# Fitting a Minibinder to a Micrococcus Regulator

A site that combines exposed arginines with nonpolar and hydrogen-bonding groups poses a mixed chemical problem. A binder must accommodate positive charge, cover hydrocarbon surface, and offer partners to the polar atoms it shields from water. Here the site belongs to a putative transcriptional regulator from Micrococcus, and the binder is a miniprotein of 69 residues.

Target sequence: MTRARLEGAVMDLLWDHAEGLTAAEVRTLLHRKGAPPALTTVHTALTRLAAKGRVRPAEGGRPRRFRAAVTREAHTAELLRDLLGSAPDRETVLAAFVGGISETDSAALRRLLD

Starting binder sequence: SAIEKMREKLVKFLRKKGGNFTEKDKKGLRDYLFMLEDLHEEYKRQGDKKDARIAREMAEMVRRALAAN

Folding the sequences together gives this model.
């Protein structure tokens, strides 16, 4: 499992468990999808996500519980901004994006930019 | 094992720095200490006495390194 795929799977689990999860609990839930990563690998992923501000430890208790610090929507928006930011010609990418969205989404975008 | 590989990397890092830690290094070591304390408790609860002992020993190494600075 790649680093990006592991981090995404961890975020999905944390969004589904608002009370927070320990690293061991995250590992157990990842087990349902095949061979689980080592507990140390899960801790490394959580630490990286925390450094990015996407995860925060919950207060109290040892071992620590981790909670998502961003909504699923905010996380997706950050990923979109990252992809756009890496584009050599942002305006062309935006034009293609706007040209391909639904009428409903176009209307919503117009309201938000207003 | 995974924790044994982490121990090898920690020992190399500490040896390379020779006690010369930046503030970023110290922050990273404190974060790492929290991880090691969690691993210690987690391995204890799983009955994995060997890996729990390794995690505890690593936490002690990090505490010593931080205290010397």

All structures and binding outcomes described here come from computation, and none has been measured.

In the starting model, binder helix 1 touches target T40. Binder helix 2 meets the target's helical residues A24, L39, T40 and H43, along with its loop residues R62, P63 and R64. Both chains have a leucine at position 39. Each step makes one substitution in the baseline, meaning the best design so far, and is judged against it.

## Step 1. M35→A

The predicted interaction between the target and the M35→A variant suffers greatly. Binder M35, in helix 2, rests against target H43. With alanine there, the complex cannot be modelled with confidence. A methyl group is probably too short to cover the histidine ring as methionine does. The starting design remains the baseline.

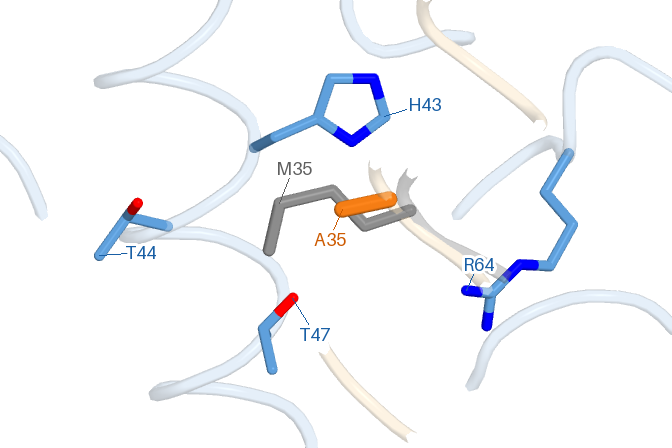
Binder M35→A is shown with the old side chain in gray, the new one in orange, and target H43, T44, T47 and R64 in blue. These views use one predicted model apiece and draw its polar contacts as dashes; only those that persist from model to model count as bonds in the text.

## Step 2. L39→A

L39→A is predicted to leave the binder holding the target far less tightly. Binder L39, in helix 2, nestles against target L39, T40 and H43, whereas the variant finds no reliable placement. Removing the branched hydrocarbon plausibly leaves a gap in this packing. Leucine stays.

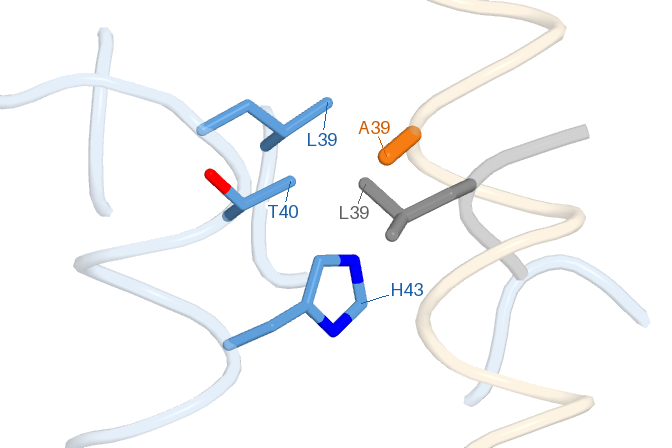
Binder L39→A is shown beside target L39, T40 and H43.

## Step 3. L39→M

A conservative exchange, L39→M in the binder, sharply weakens computed binding. Leucine's fit against target L39, T40 and H43 gives way to an uncertain binding arrangement. Methionine is also hydrophobic, but it is unbranched and more flexible, which suggests that shape matters at this patch. The baseline is unchanged.

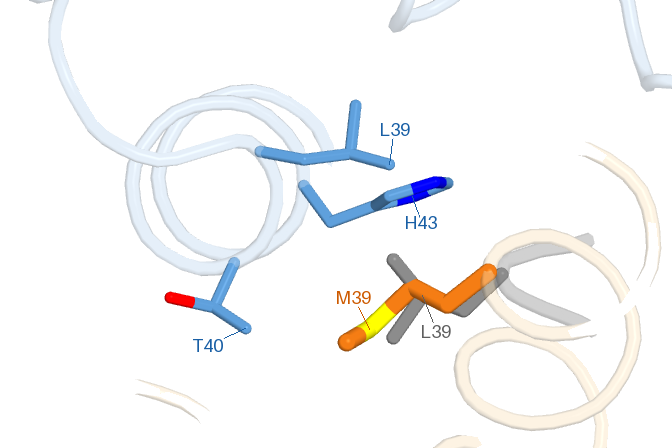
Binder L39→M appears with target L39, T40 and H43.

## Step 4. L39→W

L39→W is worth a look, because it severely impairs predicted binding. A broad indole replaces the leucine lying against target L39, T40 and H43, and no dependable complex emerges. The ring may be too bulky for the space. Since smaller, more flexible and larger side chains all fare badly, a close steric match to leucine is the likely explanation, and leucine is kept.

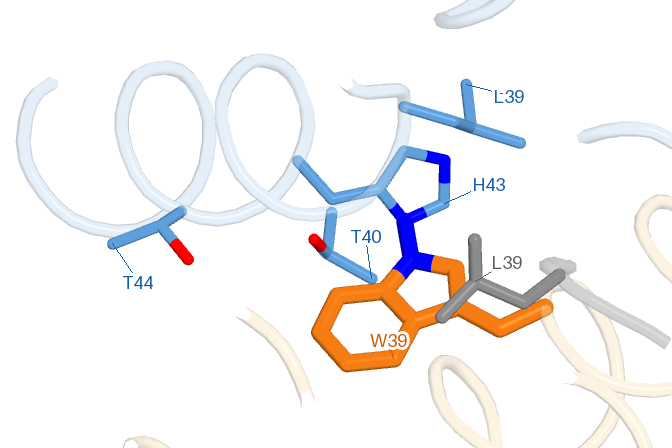
Binder L39→W is drawn with target L39, T40, H43 and T44.

## Step 5. D38→T

Against the target, the D38→T variant is predicted to perform far worse than the baseline. Binder D38, in helix 2, forms salt bridges with target R62 and R64 and a hydrogen bond to the R64 backbone. It also lies against both arginines and target H43 and P63. The variant has no well-defined position on the target. Threonine is neutral and presumably cannot replace a carboxylate held between positive charges. Aspartate remains.

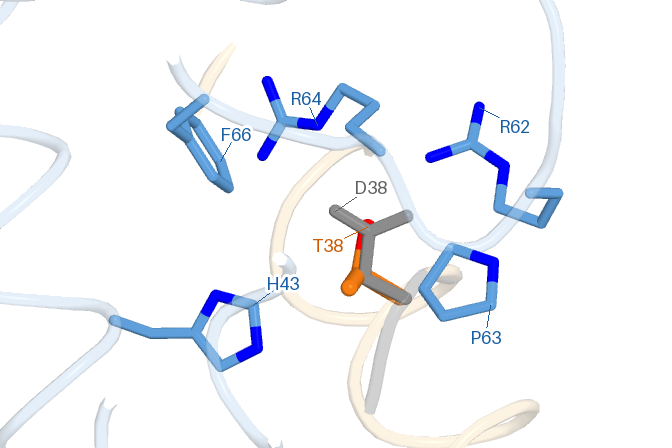
Binder D38→T, laid onto the baseline's pose, is shown with target H43, R62, P63, R64 and F66.

## Step 6. F34→W

The modelled interaction between the target and the F34→W variant suffers badly. Binder F34, in helix 2, hydrogen-bonds through its backbone to target R62, while the variant cannot be placed reliably. Tryptophan has the same backbone atoms, so that contact does not explain the loss. The larger ring may be hard to accommodate, and it is not adopted.

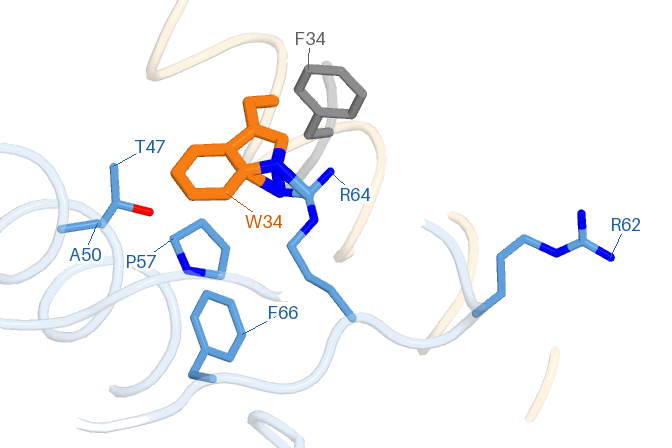
Binder F34→W appears among target T47, A50, P57, R62, R64 and F66.

## Step 7. I3→H

By prediction, I3→H leaves the binder gripping the target much less tightly. Binder I3, in helix 1, touches target T40, and with histidine the bound arrangement becomes uncertain. A polar ring may suit this spot poorly or disturb the binder's own packing, though the contact alone hardly accounts for so large an effect. Isoleucine stays.

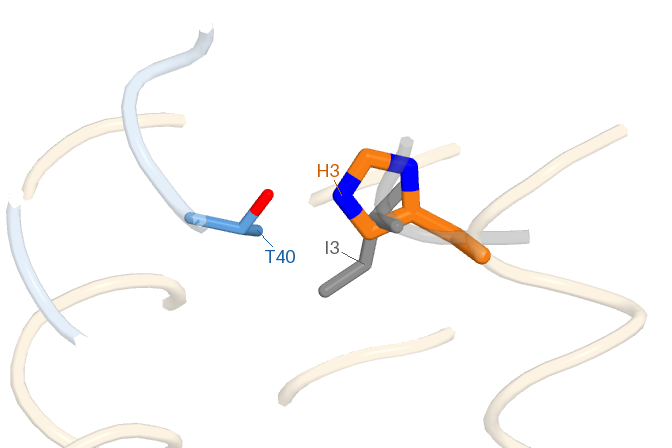
Binder I3→H is shown beside target T40.

## Step 8. M35→S

A change to a small polar residue, M35→S in the binder, greatly weakens predicted binding. Methionine covers target H43 in the baseline, but the serine variant yields no trustworthy complex. Serine and alanine differ in polarity and share a short reach, so lost packing is a reasonable inference for both. The baseline keeps methionine.

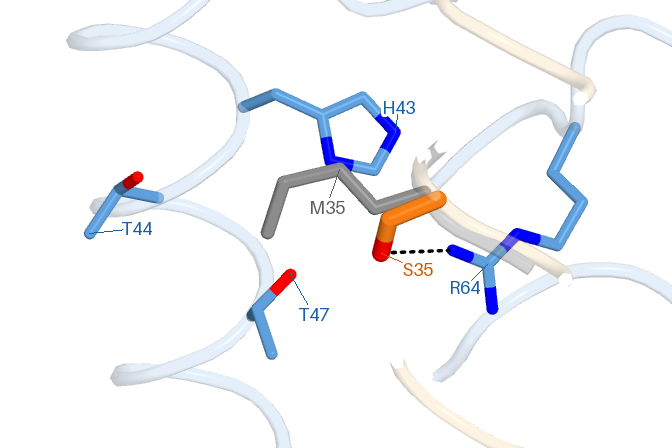
Binder M35→S is drawn with target H43, T44, T47 and R64.

## Step 9. E41→Q

E41→Q deserves attention, because it strongly impairs computed binding. Binder E41, in helix 2, lies against target R62 and P63, whereas glutamine makes no persistent contact with the target. The effect also spreads: binder E37 stops packing against target R62, and binder E42 loses its hydrogen bond to the backbone of target A24.

Glutamine is nearly the same size as glutamate. The negative charge may therefore help position the helix beside the basic loop, even without a salt bridge of its own. Glutamate is retained.

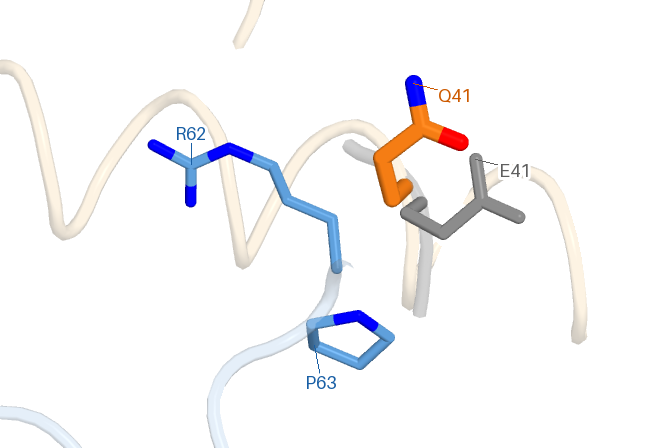
Binder E41→Q appears beside target R62 and P63.

## Step 10. D38→S

Against the target, the D38→S variant is expected to perform much worse than the baseline. Aspartate pairs with target R62 and R64, but with serine no clear binding geometry emerges. Serine lacks threonine's branch and still fares badly, which points to the missing carboxylate as the shared cause. The starting design is still the baseline.

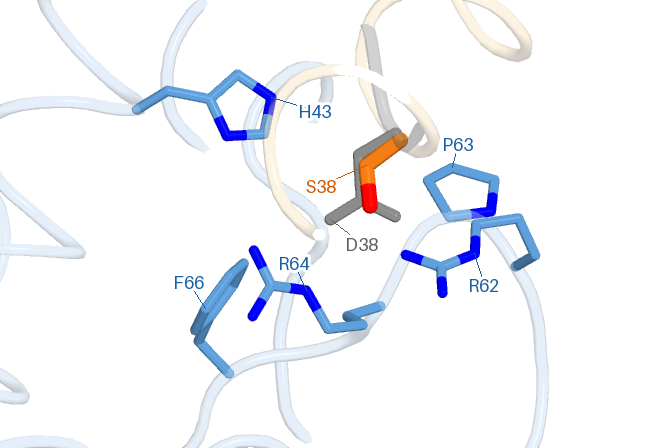
Binder D38→S, superimposed on the baseline's pose, is shown with target H43, R62, P63, R64 and F66.

## Step 11. M6→Q

The predicted interaction between the target and the M6→Q variant benefits. Binder M6, in helix 1, rests against target T40, and glutamine does the same, so the contacts do not explain the gain. One possibility is that an amide of similar length preserves the packing while better suiting a partly polar neighbor. M6→Q is carried into the new baseline.

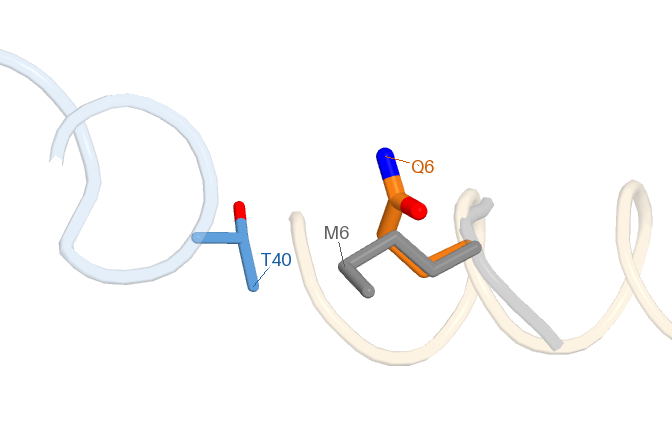
Binder M6→Q is drawn beside target T40.

## Step 12. E37→L

E37→L is predicted to leave the binder holding the target more tightly. Binder E37, in helix 2, both lies against target R62 and forms a salt bridge with it. Leucine keeps the packing and gives up the charge pair.

A salt bridge must repay the cost of removing water from its charges, and this one may add little when binder D38 already pairs with the same arginine. Leucine also favors helices and can cover arginine's hydrocarbon stem, either of which could help. The baseline becomes M6→Q + E37→L.

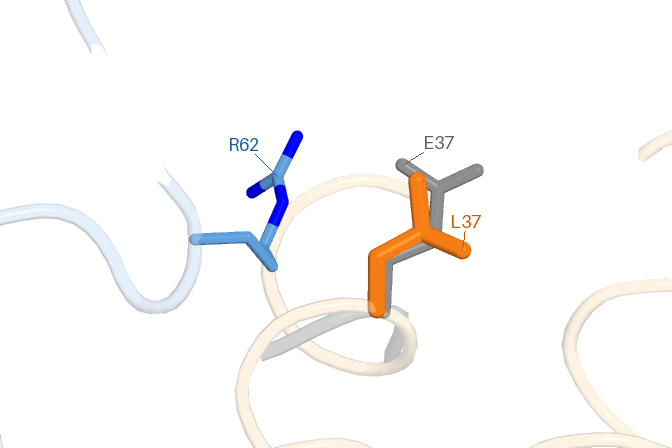
Binder E37→L is shown beside target R62.

## Step 13. M35→A

A truncation repeated on the updated baseline, M35→A in the binder, sharply weakens modelled binding. Binder M35 still leans on target H43, and shortening it again leaves the complex poorly defined. The adopted substitutions apparently do not compensate for the loss of this packing. Methionine stays.

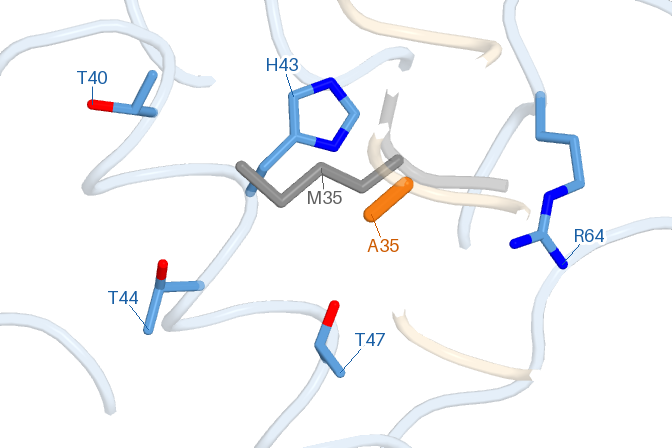
Binder M35→A appears with target T40, H43, T44, T47 and R64.

## Step 14. E42→K

E42→K merits a look, because it severely impairs predicted binding. Binder E42, in helix 2, hydrogen-bonds to target H43 and the backbone of target A24, while fitting against target A24, L39 and P63. The lysine variant has no convincing placement. Its ammonium group cannot accept a hydrogen bond from a backbone amide and brings positive charge toward an already basic site. Either feature could explain the loss, and glutamate is kept.

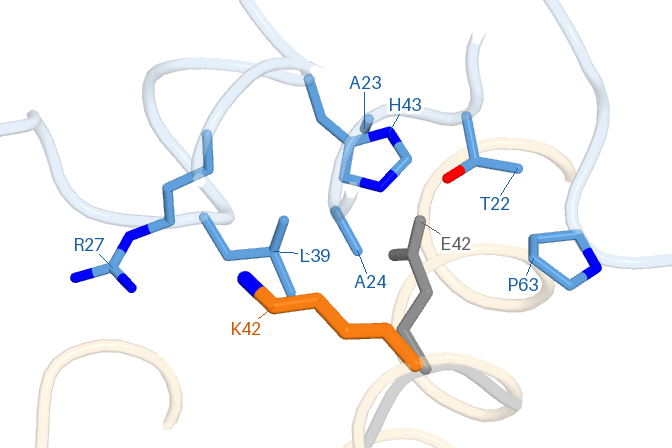
Binder E42→K, laid onto the baseline's pose, is shown with target T22, A23, A24, R27, L39, H43 and P63.

## Step 15. L39→M

Against the target, the L39→M variant is predicted to perform far worse than the current baseline. Binder L39 still sits against target L39, T40 and H43, and methionine again leaves the bound position uncertain. The same result in both backgrounds supports the inference that this patch selects for leucine's shape. The baseline stands.

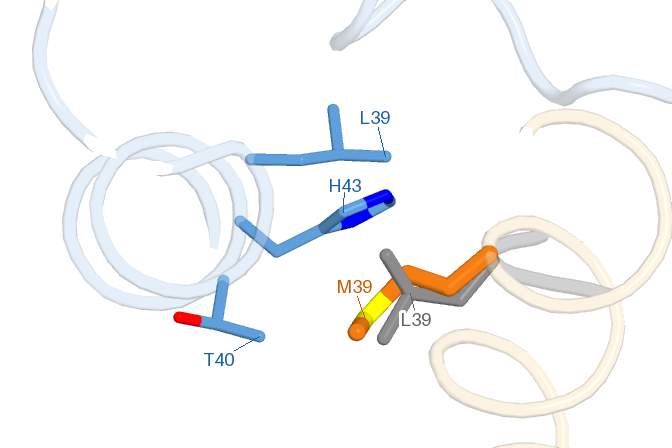
Binder L39→M is drawn beside target L39, T40 and H43.

## Step 16. R45→Y

The computed interaction between the target and the R45→Y variant suffers heavily. Binder R45, in helix 2, hydrogen-bonds to the backbone of target R62, while the tyrosine variant gives no reliable complex. Tyrosine can also donate a hydrogen bond, but its rigid ring probably cannot place the donor where flexible arginine does. Arginine remains.

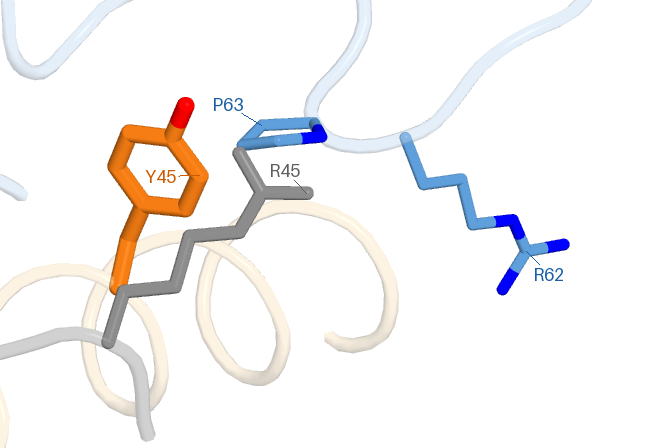
Binder R45→Y is shown with target R62 and P63.

## The resulting design

The best design overall is M6→Q + E37→L. Its predicted binding is far better than that of the starting design, and its interface is modelled with confidence.

Final binder sequence: SAIEKQREKLVKFLRKKGGNFTEKDKKGLRDYLFMLLDLHEEYKRQGDKKDARIAREMAEMVRRALAAN

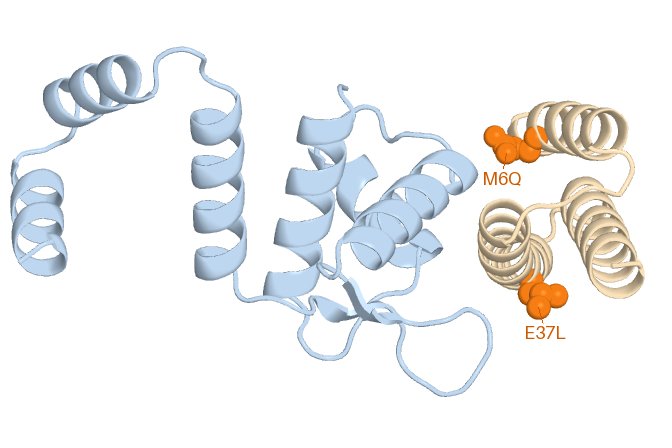
The whole final complex is shown with the target in pale blue, the binder in pale orange, and the side chains from M6→Q + E37→L as orange spheres.

## What this target wants from a binder

The predictions favor an interface carried mainly by binder helix 2. Its nonpolar contacts call for the reach of binder M35 against target H43 and the shape of binder L39 against target L39, T40 and H43. Its polar contacts call for carboxylates: binder D38 for target R62 and R64, binder E41 beside target R62 and P63, and binder E42 for target H43 and the A24 backbone. Binder R45 supplies a long hydrogen-bond donor to the target loop. Glutamine is preferred to methionine at binder position 6, and leucine to glutamate at binder position 37, so an acid is not always the better partner for a target arginine.

The predictions disfavor shortening binder M35, reshaping binder L39, neutralizing binder D38 or E41, and reversing the charge of binder E42. They also argue against histidine at binder position 3, tryptophan at 34 and tyrosine at 45, although each of these is the only alternative tried at its position.